Target: TfoX N-terminal domain-containing protein, from Bacteroidota.
Target sequence: MEYSEALKKYEELVAHFPAIQRKGKANPYTSLNGHMFSFLDKEARLSLRFSDEGQKEFMEKHNAPLSIQYGSVMRGYAVVPLDLQKDIEALKPYFAQSVAFISSLKPKPTTKKK
Starting binder, a nanobody: QVQLQESGGGSVQAGGSLRLSCVASGSIDSNFIIDWYRQAPGKQRELVAGILIKNIVFYGDFVKGRFTISRDNAKNTVYLQMDSLKPEDTAVYYCAAENGRYFRSGHTYWGHGTQVTVSS

A model of the two together, with the target as the first chain:
């Protein structure tokens, strides 16, 4: 998939979740409570973060690879296969699963002002 | 162990409204996604709406603003307000709870369903 097409699909996916804002310019991503949970890489591939259990199940069901960035395994992330990345309706529940997992984590103190 | 009980189904004329309720009990926590699905005769079950903690919501494409999902945390109840109903909305509506730590297929709890019938 070309990068511009992948970015448009990613924007469309995130737009279905009004409470989630897509951030970044050169490095598009989403976060909640200080935890990043999705991003689009330079090869136009979407990665989603799950629990360790959820990651394993997603990878087995979809034959999905680990997300590896700059030689490092991104813990809890799997690369969304191209067919699923193109299918926004099918991807919504997986995106929601990622949000639900992130919501279970302790918020990072990104607003420790006062 | 999660138990789900739907209510609020019934028969209405096209253009009418219904409000479905899903009461959840058992070991529900902030990891759970509460969804509505529907299944019409001869069709596959399809996503209607889902809601997470902090009222993060999402909808199936066919909803087009006609339905609104909401939650009352004090009552462990999720609502589906259905407006501008069409005969095509006739289906059994199911409440589902999914633990966000696991993939959907082994860890989804389902209610028994409630029938919605929309006559023309």
């Amino acid at each position: 998939m070309e990068y511009s097409e992948a970015l448009k699909k990613y924007e469309e996916l995130v737009a279905h979740f009004p409470a989630i804002q897509r951030k970044g310019k050169a490095n598009p991503y989403t976060s909640l409570n200080g935890h990043m949970f999705s991003f689009l890489d330079k090869e136009a591939r979407l990665s989603l973060r799950f629990s360790d259990e959820g990651q394993k199940e997603f990878m087995e069901k979809h034959n999905a690879p680990l997300s590896i960035q700059y030689g490092s395994v991104m813990r809890g992330y799997a690369v969304v296969p191209l067919d699923l990345q193109k299918d926004i309706e099918a991807l919504k529940p997986y995106f929601a699963q990622s949000v639900a997992f992130i919501s279970s984590l302790k918020p990072k103190p990104t607003t420790k002002k006062k | 162990q999660v138990q789900l009980q739907e209510s609020g189904g019934g028969s209405v004329q096209a253009g009418g409204s219904l409000r479905l309720s899903c009461v959840a009990s058992g070991s529900i926590d902030s990891n759970f996604i509460i969804d509505w699905y529907r299944q019409a005769p001869g069709k596959q079950r399809e996503l209607v709406a889902g809601i997470l903690i902090k009222n993060i919501v999402f909808y199936g494409d066919f909803v087009k603003g006609r339905f609104t999902i909401s939650r009352d945390n004090a009552k462990n109840t999720v609502y589906l307000q259905m407006d501008s109903l069409k005969p095509e909305d006739t289906a059994v509506y199911y409440c589902a709870a999914e633990n966000g730590r696991y993939f959907r297929s082994g860890h989804t709890y389902w209610g028994h369903g409630t029938q919605v019938t929309v006559s023309s």
Residues are numbered sequentially along each chain as shown. Every structure and every outcome below was computed; none was measured at the bench.

The first design carried the swap N31->I, in CDR1. It was predicted to be strongly damaging, and the starting design stayed the running best. N31 had packed against the target's S104 and hydrogen-bonded to it. The model could not settle on a reliable placement for I31, so its new contacts are unknown. Isoleucine's side chain cannot hydrogen-bond, which may be part of the problem beside a serine.

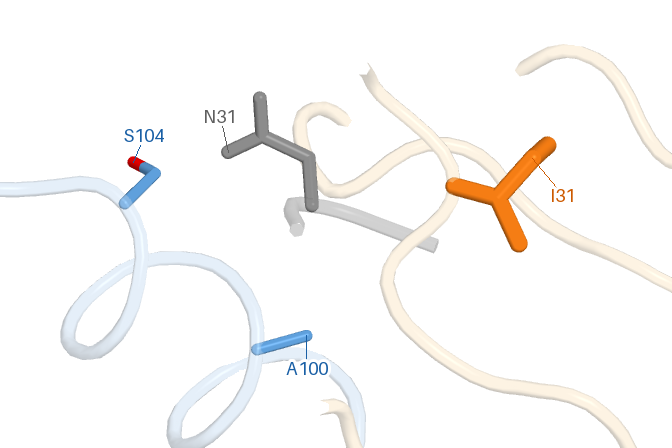
Close-up of N31->I laid onto the earlier design's pose, with the old side chain gray, the new one orange and the target's A100 and S104 blue. Throughout, dashed lines are the polar contacts of just the one model drawn; the text goes by what most predictions agree on, which may be fewer bonds.

Next came Y59->Q, in CDR2. The predicted effect was strongly negative, and the swap was dropped. Y59 had given a hydrogen bond from its own backbone to the target's K92. Glutamine has a backbone too, so that contact does not explain the size of the loss. The prediction for Q59 was too uncertain to show what replaced it.

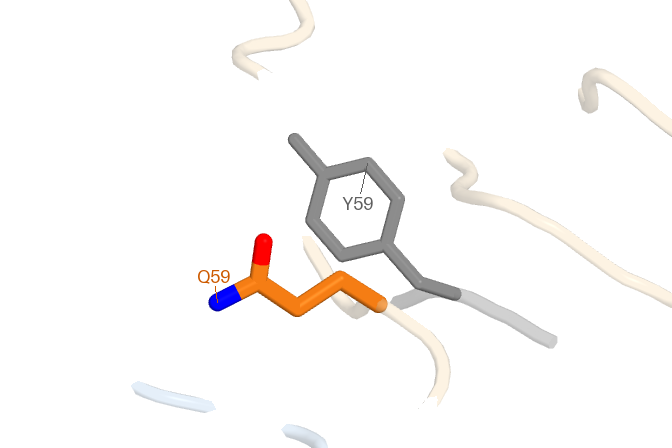
Close-up of Y59->Q, with no target residue near enough to be drawn.

Another design joined F58->N in CDR2 plus R101->K in CDR3. Together they were predicted to be far worse than the running best, which was kept. F58 had rested on the target's F17 and A96, while R101 had bonded through its backbone to the target's S51. Neither new residue was placed reliably. Asparagine is smaller and polar, a likely poor substitute for a ring on greasy neighbors, but the pair does not show which swap did the harm.

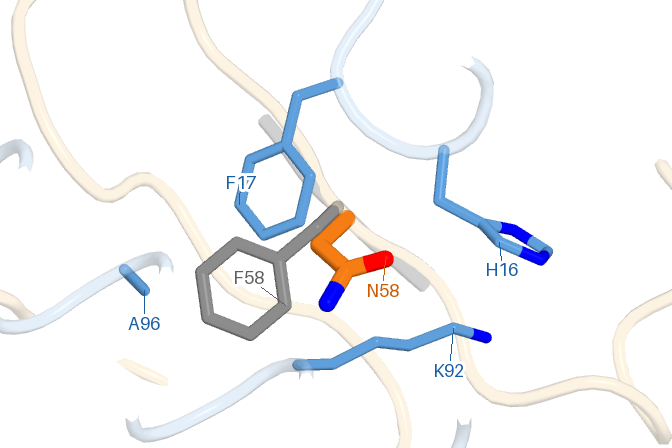
Close-up of F58->N laid onto the earlier design's pose, with the target's H16, F17, K92 and A96.

I56->R plus R101->F was then tried on the same running best. The pair was predicted to be severely damaging and was not carried forward. In CDR2, I56 had sat against the target's A19 and V99, both nonpolar; in CDR3, R101 had held S51 by its backbone. A charged arginine probably suits the first spot badly. The share owed to F101 stayed unknown, as no dependable pose emerged.

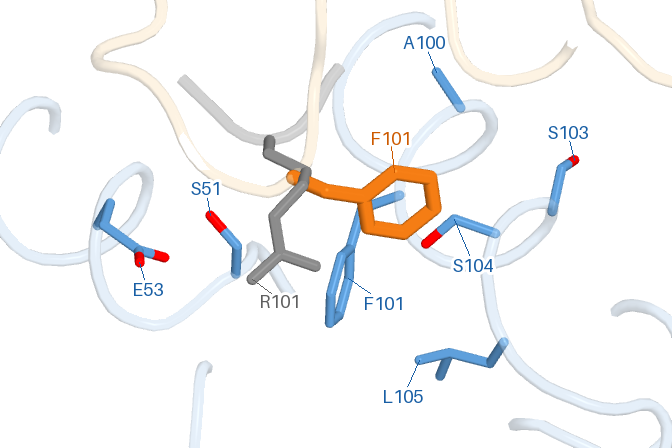
Close-up of R101->F laid onto the earlier design's pose, with the target's S51, E53, A100, F101, S103, S104 and L105.

The design with N31->Q plus Y59->Q was also predicted to fall far below the running best, so neither swap was kept. N31 had contacted the target's S104 with packing and a hydrogen bond, and Y59 had reached K92 through its backbone. Glutamine at 31 remains polar but is longer. Since Y59->Q had already failed alone, this result says little about Q31 itself, and the model gave no trustworthy contacts for either residue.

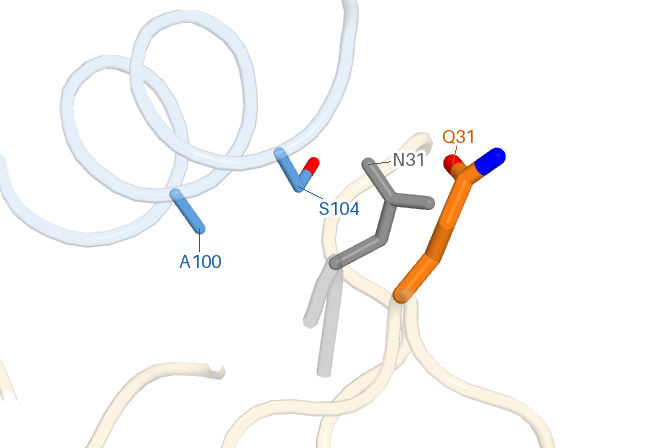
Close-up of N31->Q, with the target's A100 and S104.

I33->L plus L52->K changed CDR1 and CDR2 together. Their predicted effect was heavily negative, leaving the running best untouched. I33 had packed on the target's A96, Q97 and A100, and L52 on A96, V99 and A100. Leucine keeps the greasy character at 33, whereas lysine brings a charge to a mostly nonpolar patch. That charge is a plausible cause, though the swaps were not separated and the new pose was unreliable.

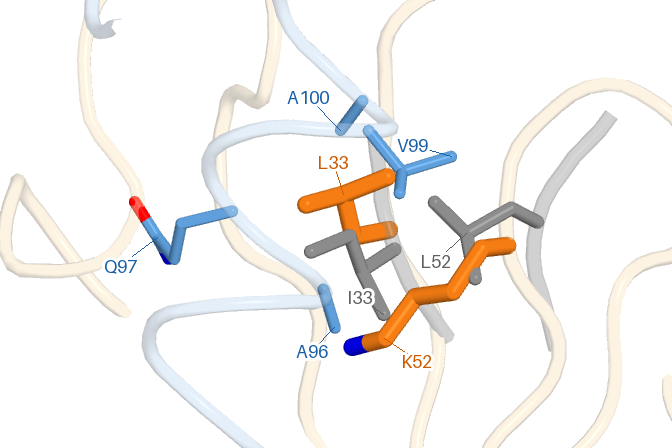
Close-up of I33->L and L52->K laid onto the earlier design's pose, with the target's A96, Q97, V99 and A100.

Position 52 changed again in L52->S plus R104->N. This design, too, was predicted to be much worse, and it was set aside. L52 had covered the target's A96, V99 and A100, while R104 in CDR3 had no lasting contact with the target. Serine is small and polar, so it would be expected to cover that patch less well. Even so, the part played by N104 was not isolated, and neither new side chain could be placed with confidence.

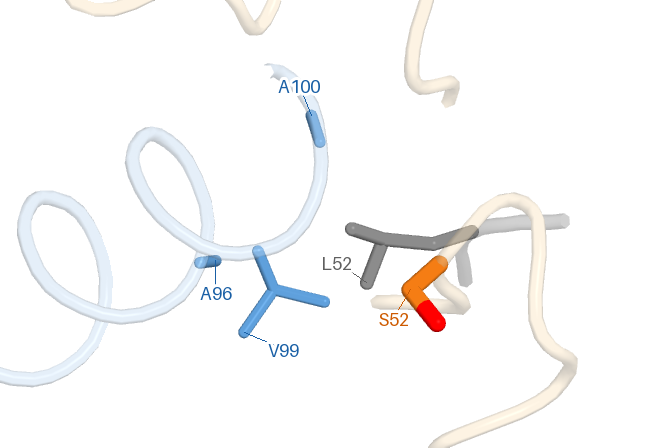
Close-up of L52->S laid onto the earlier design's pose, with the target's A96, V99 and A100.

V57->R plus G100->K put long, positively charged side chains into CDR2 and CDR3. The pair was predicted to be very damaging, and the running best did not change. V57 had only brushed the target's H16, F17 and P18; G100 had lightly met its Q97, A100 and F101. Added bulk or charge at these close spots may have been hard to fit, but the prediction did not resolve where either new side chain went.

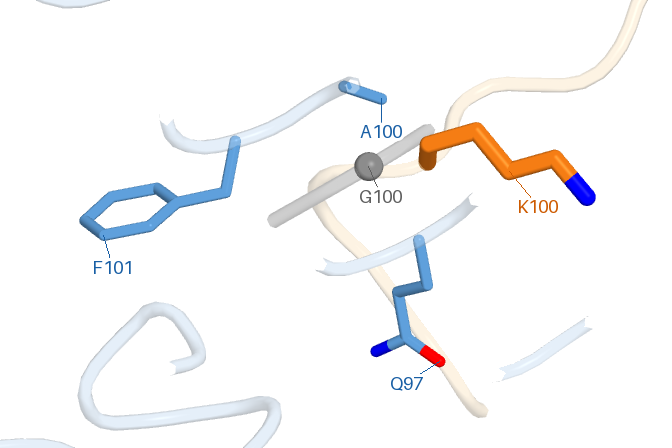
Close-up of G100->K, with the target's Q97, A100 and F101.

The design with Y102->H plus R104->S, both in CDR3, was predicted to be advantageous, a plain gain, and it became the running best. Y102 had only grazed the target's E53. H102 packed on E53 and E57 and hydrogen-bonded to E57, while S104 came lightly against E57, where R104 had made no stable contact. Elsewhere, the binder's D61 gained a hydrogen bond to the target's H16, and R101 packed on S51. A polar histidine, which can carry positive charge, plausibly suits two acidic neighbors, but the gain belongs to the pair.

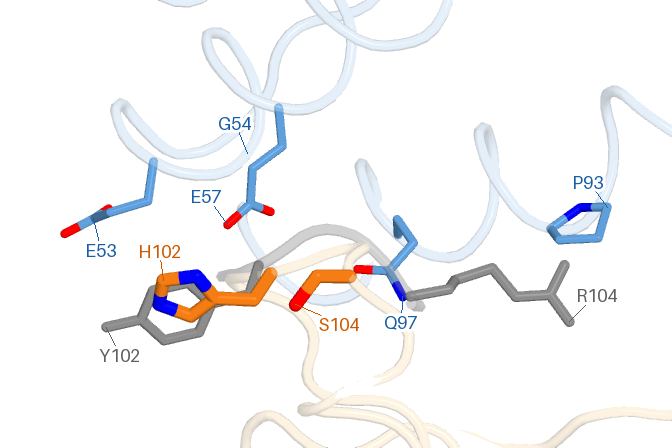
Close-up of Y102->H and R104->S, with the target's E53, G54, E57, P93 and Q97.

On that background, L52->I was tried alone. The predicted effect was positive, again a plain improvement, and I52 was carried forward. L52 had been packing on the target's V99 and A100 in the running best; I52 packed on both and on A96 as well. Both side chains are nonpolar and similar in size, so isoleucine's different shape may simply have fitted this patch better.

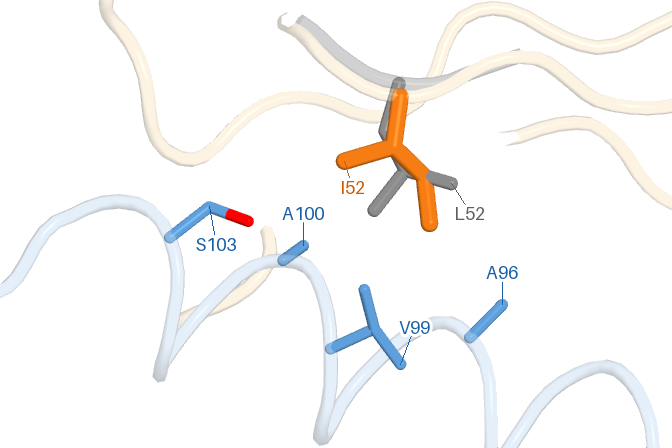
Close-up of L52->I, with the target's A96, V99, A100 and S103.

I33->T plus H102->N was predicted to be strongly damaging, so I33 and H102 remained in the running best. I33 had packed on the target's A96, Q97 and A100, while H102 had packed on E53 and hydrogen-bonded to E57. Threonine is more polar than isoleucine, and asparagine lacks histidine's ring and its capacity for positive charge. Either loss could matter; the joint result cannot rank them, and no reliable new contacts were obtained.

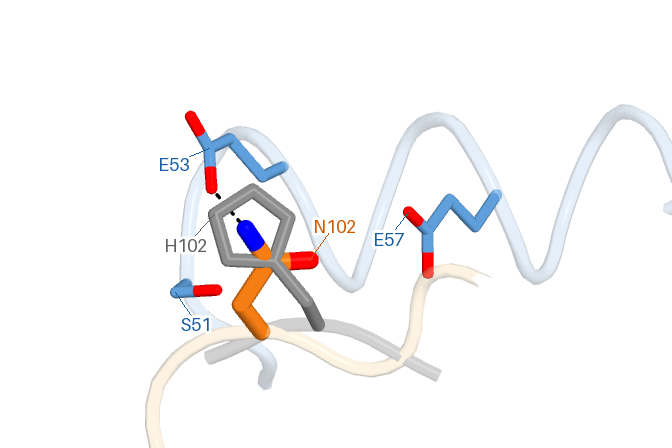
Close-up of H102->N, with the target's S51, E53 and E57.

The next design combined I52->F in CDR2 plus N99->T in CDR3. It was predicted to be far worse, and both swaps were discarded. I52 had covered the target's A96, V99 and A100; N99 had made slight contact with Q97. Phenylalanine is also greasy but larger, so excess size is one possible reason. The uncertain pose could not confirm that, nor rule out a cost from T99.

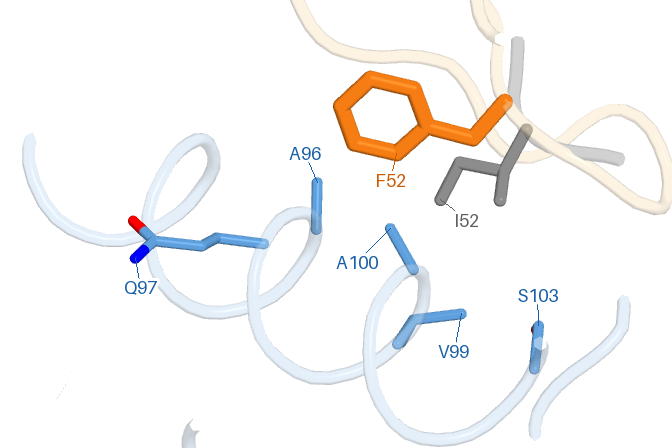
Close-up of I52->F, with the target's A96, Q97, V99, A100 and S103.

F58->M plus E98->Y was predicted to be damaging, though less drastically than the earlier failures, and the running best stayed in place. M58 kept F58's packing on the target's F17 and A96 and added K92. Y98 packed on P93 and Q97, where E98 had only skimmed Q97. Binder residues I52, I53 and V57 also gained packing, on F17, S103 and P18. Against this, N31 lost its hydrogen bond to S104, Y59 its backbone bond to K92, and D61 its packing on E89. Those losses may have outweighed the added packing, but the two swaps cannot be judged apart.

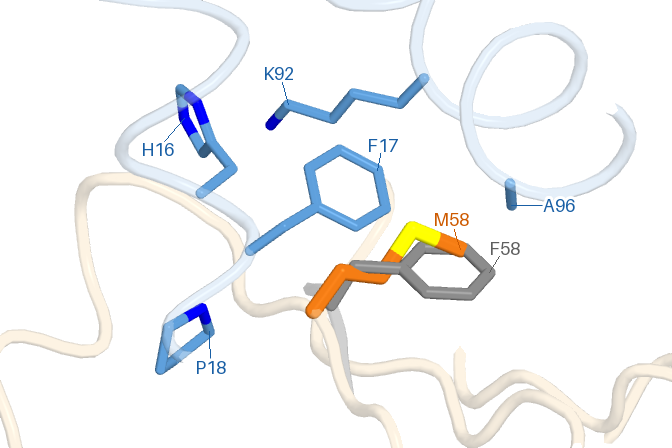
Close-up of F58->M, with the target's H16, F17, P18, K92 and A96.

F32->R, a single swap in CDR1, was predicted to be advantageous. The gain was plain, and R32 joined the running best. Neither F32 nor R32 made a stable contact with the target. Elsewhere, the binder's I53 gained packing on S103, while N31 lost its hydrogen bond to S104 and R101 its packing on the target's F101. These contacts do not explain the improvement. They do suggest that the N31 bond was not indispensable.

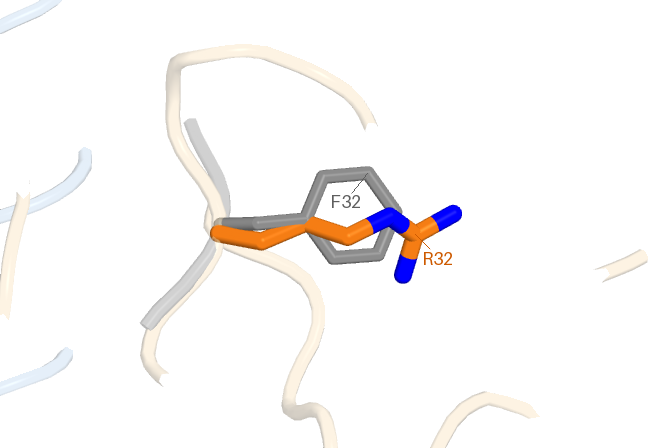
Close-up of F32->R, with no target residue near enough to be drawn.

F103->T plus H107->Y altered two CDR3 positions. The predicted effect was strongly negative, and neither swap was retained. F103 had packed on the target's F50, G54, E57, F58, Y94 and Q97, with a backbone hydrogen bond to E57. T103 merely grazed K61. H107 had lightly touched E57, and Y107 found no stable contact. R101 gained packing on E53 but lost both its packing and its backbone bond at S51, and E98 lost its hydrogen bond to Q97. Threonine's small size probably left much of the F103 site uncovered, though Y107 may have contributed.

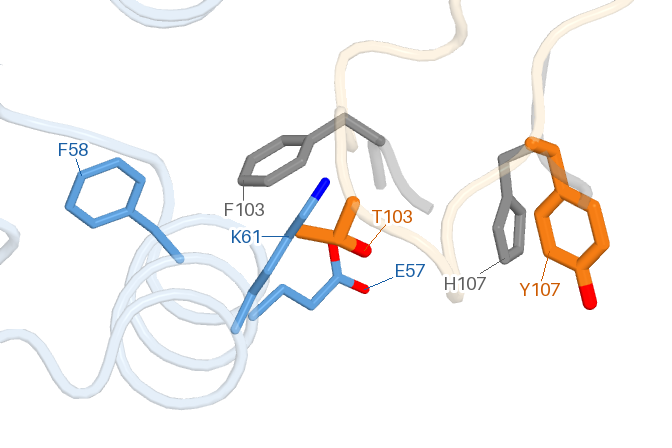
Close-up of F103->T and H107->Y, with the old binder laid onto the new pose and the target's E57, F58 and K61.

F58->S then tested position 58 alone. It was predicted to be severely damaging, so F58 stayed. The phenylalanine had packed on the target's F17 and A96; serine offers a much smaller, polar side chain, probably too little to cover them. The model gave no dependable pose for S58, but here the predicted loss can be assigned to this one swap.

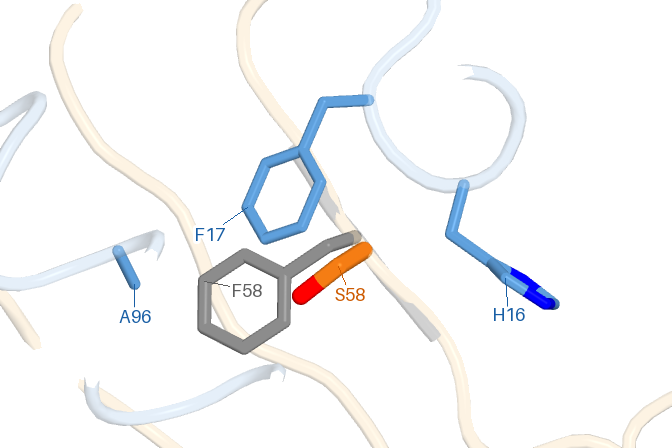
Close-up of F58->S laid onto the earlier design's pose, with the target's H16, F17 and A96.

The overall best was therefore the design carrying Y102->H, R104->S, L52->I and F32->R, predicted to be far better than the starting binder and with a confidently modelled interface.
Final binder sequence: QVQLQESGGGSVQAGGSLRLSCVASGSIDSNRIIDWYRQAPGKQRELVAGIIIKNIVFYGDFVKGRFTISRDNAKNTVYLQMDSLKPEDTAVYYCAAENGRHFSSGHTYWGHGTQVTVSS

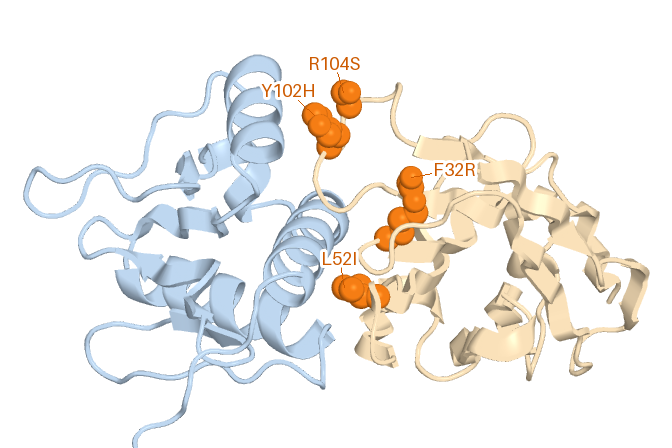
The whole final complex, with the target pale blue, the binder pale orange and the side chains that differ from the start shown as orange spheres.

For this target, the predictions favored a nonpolar CDR2 surface. Position 52 did best with isoleucine against the target's A96, V99 and A100; designs with lysine, serine or phenylalanine there fell far behind, though each carried a second swap. Position 58 favored phenylalanine on F17 and A96. Serine alone was strongly unfavorable, and the designs with asparagine or methionine also lost ground. I56 and I33 are best kept nonpolar, a more tentative lesson because their swaps were always paired.

In CDR3, F103 filled the broadest contact site, and a large aromatic side chain looks worth keeping. Histidine at 102 suited the acidic pair E53 and E57, while R101 met S51, E53 and G54 in the final model; both deserve caution, since no swap at either position was tested alone. Y59 should stay, even though its backbone bond does not explain why glutamine failed. N31 is better not replaced by isoleucine, although its hydrogen bond proved dispensable. Arginine at 32 helped for reasons the contacts do not reveal.

What to avoid, on these predictions, is a small polar side chain at 58, and probably charge at 52 or 56. Long, positively charged side chains at 57 and 100 together are also a poor bet.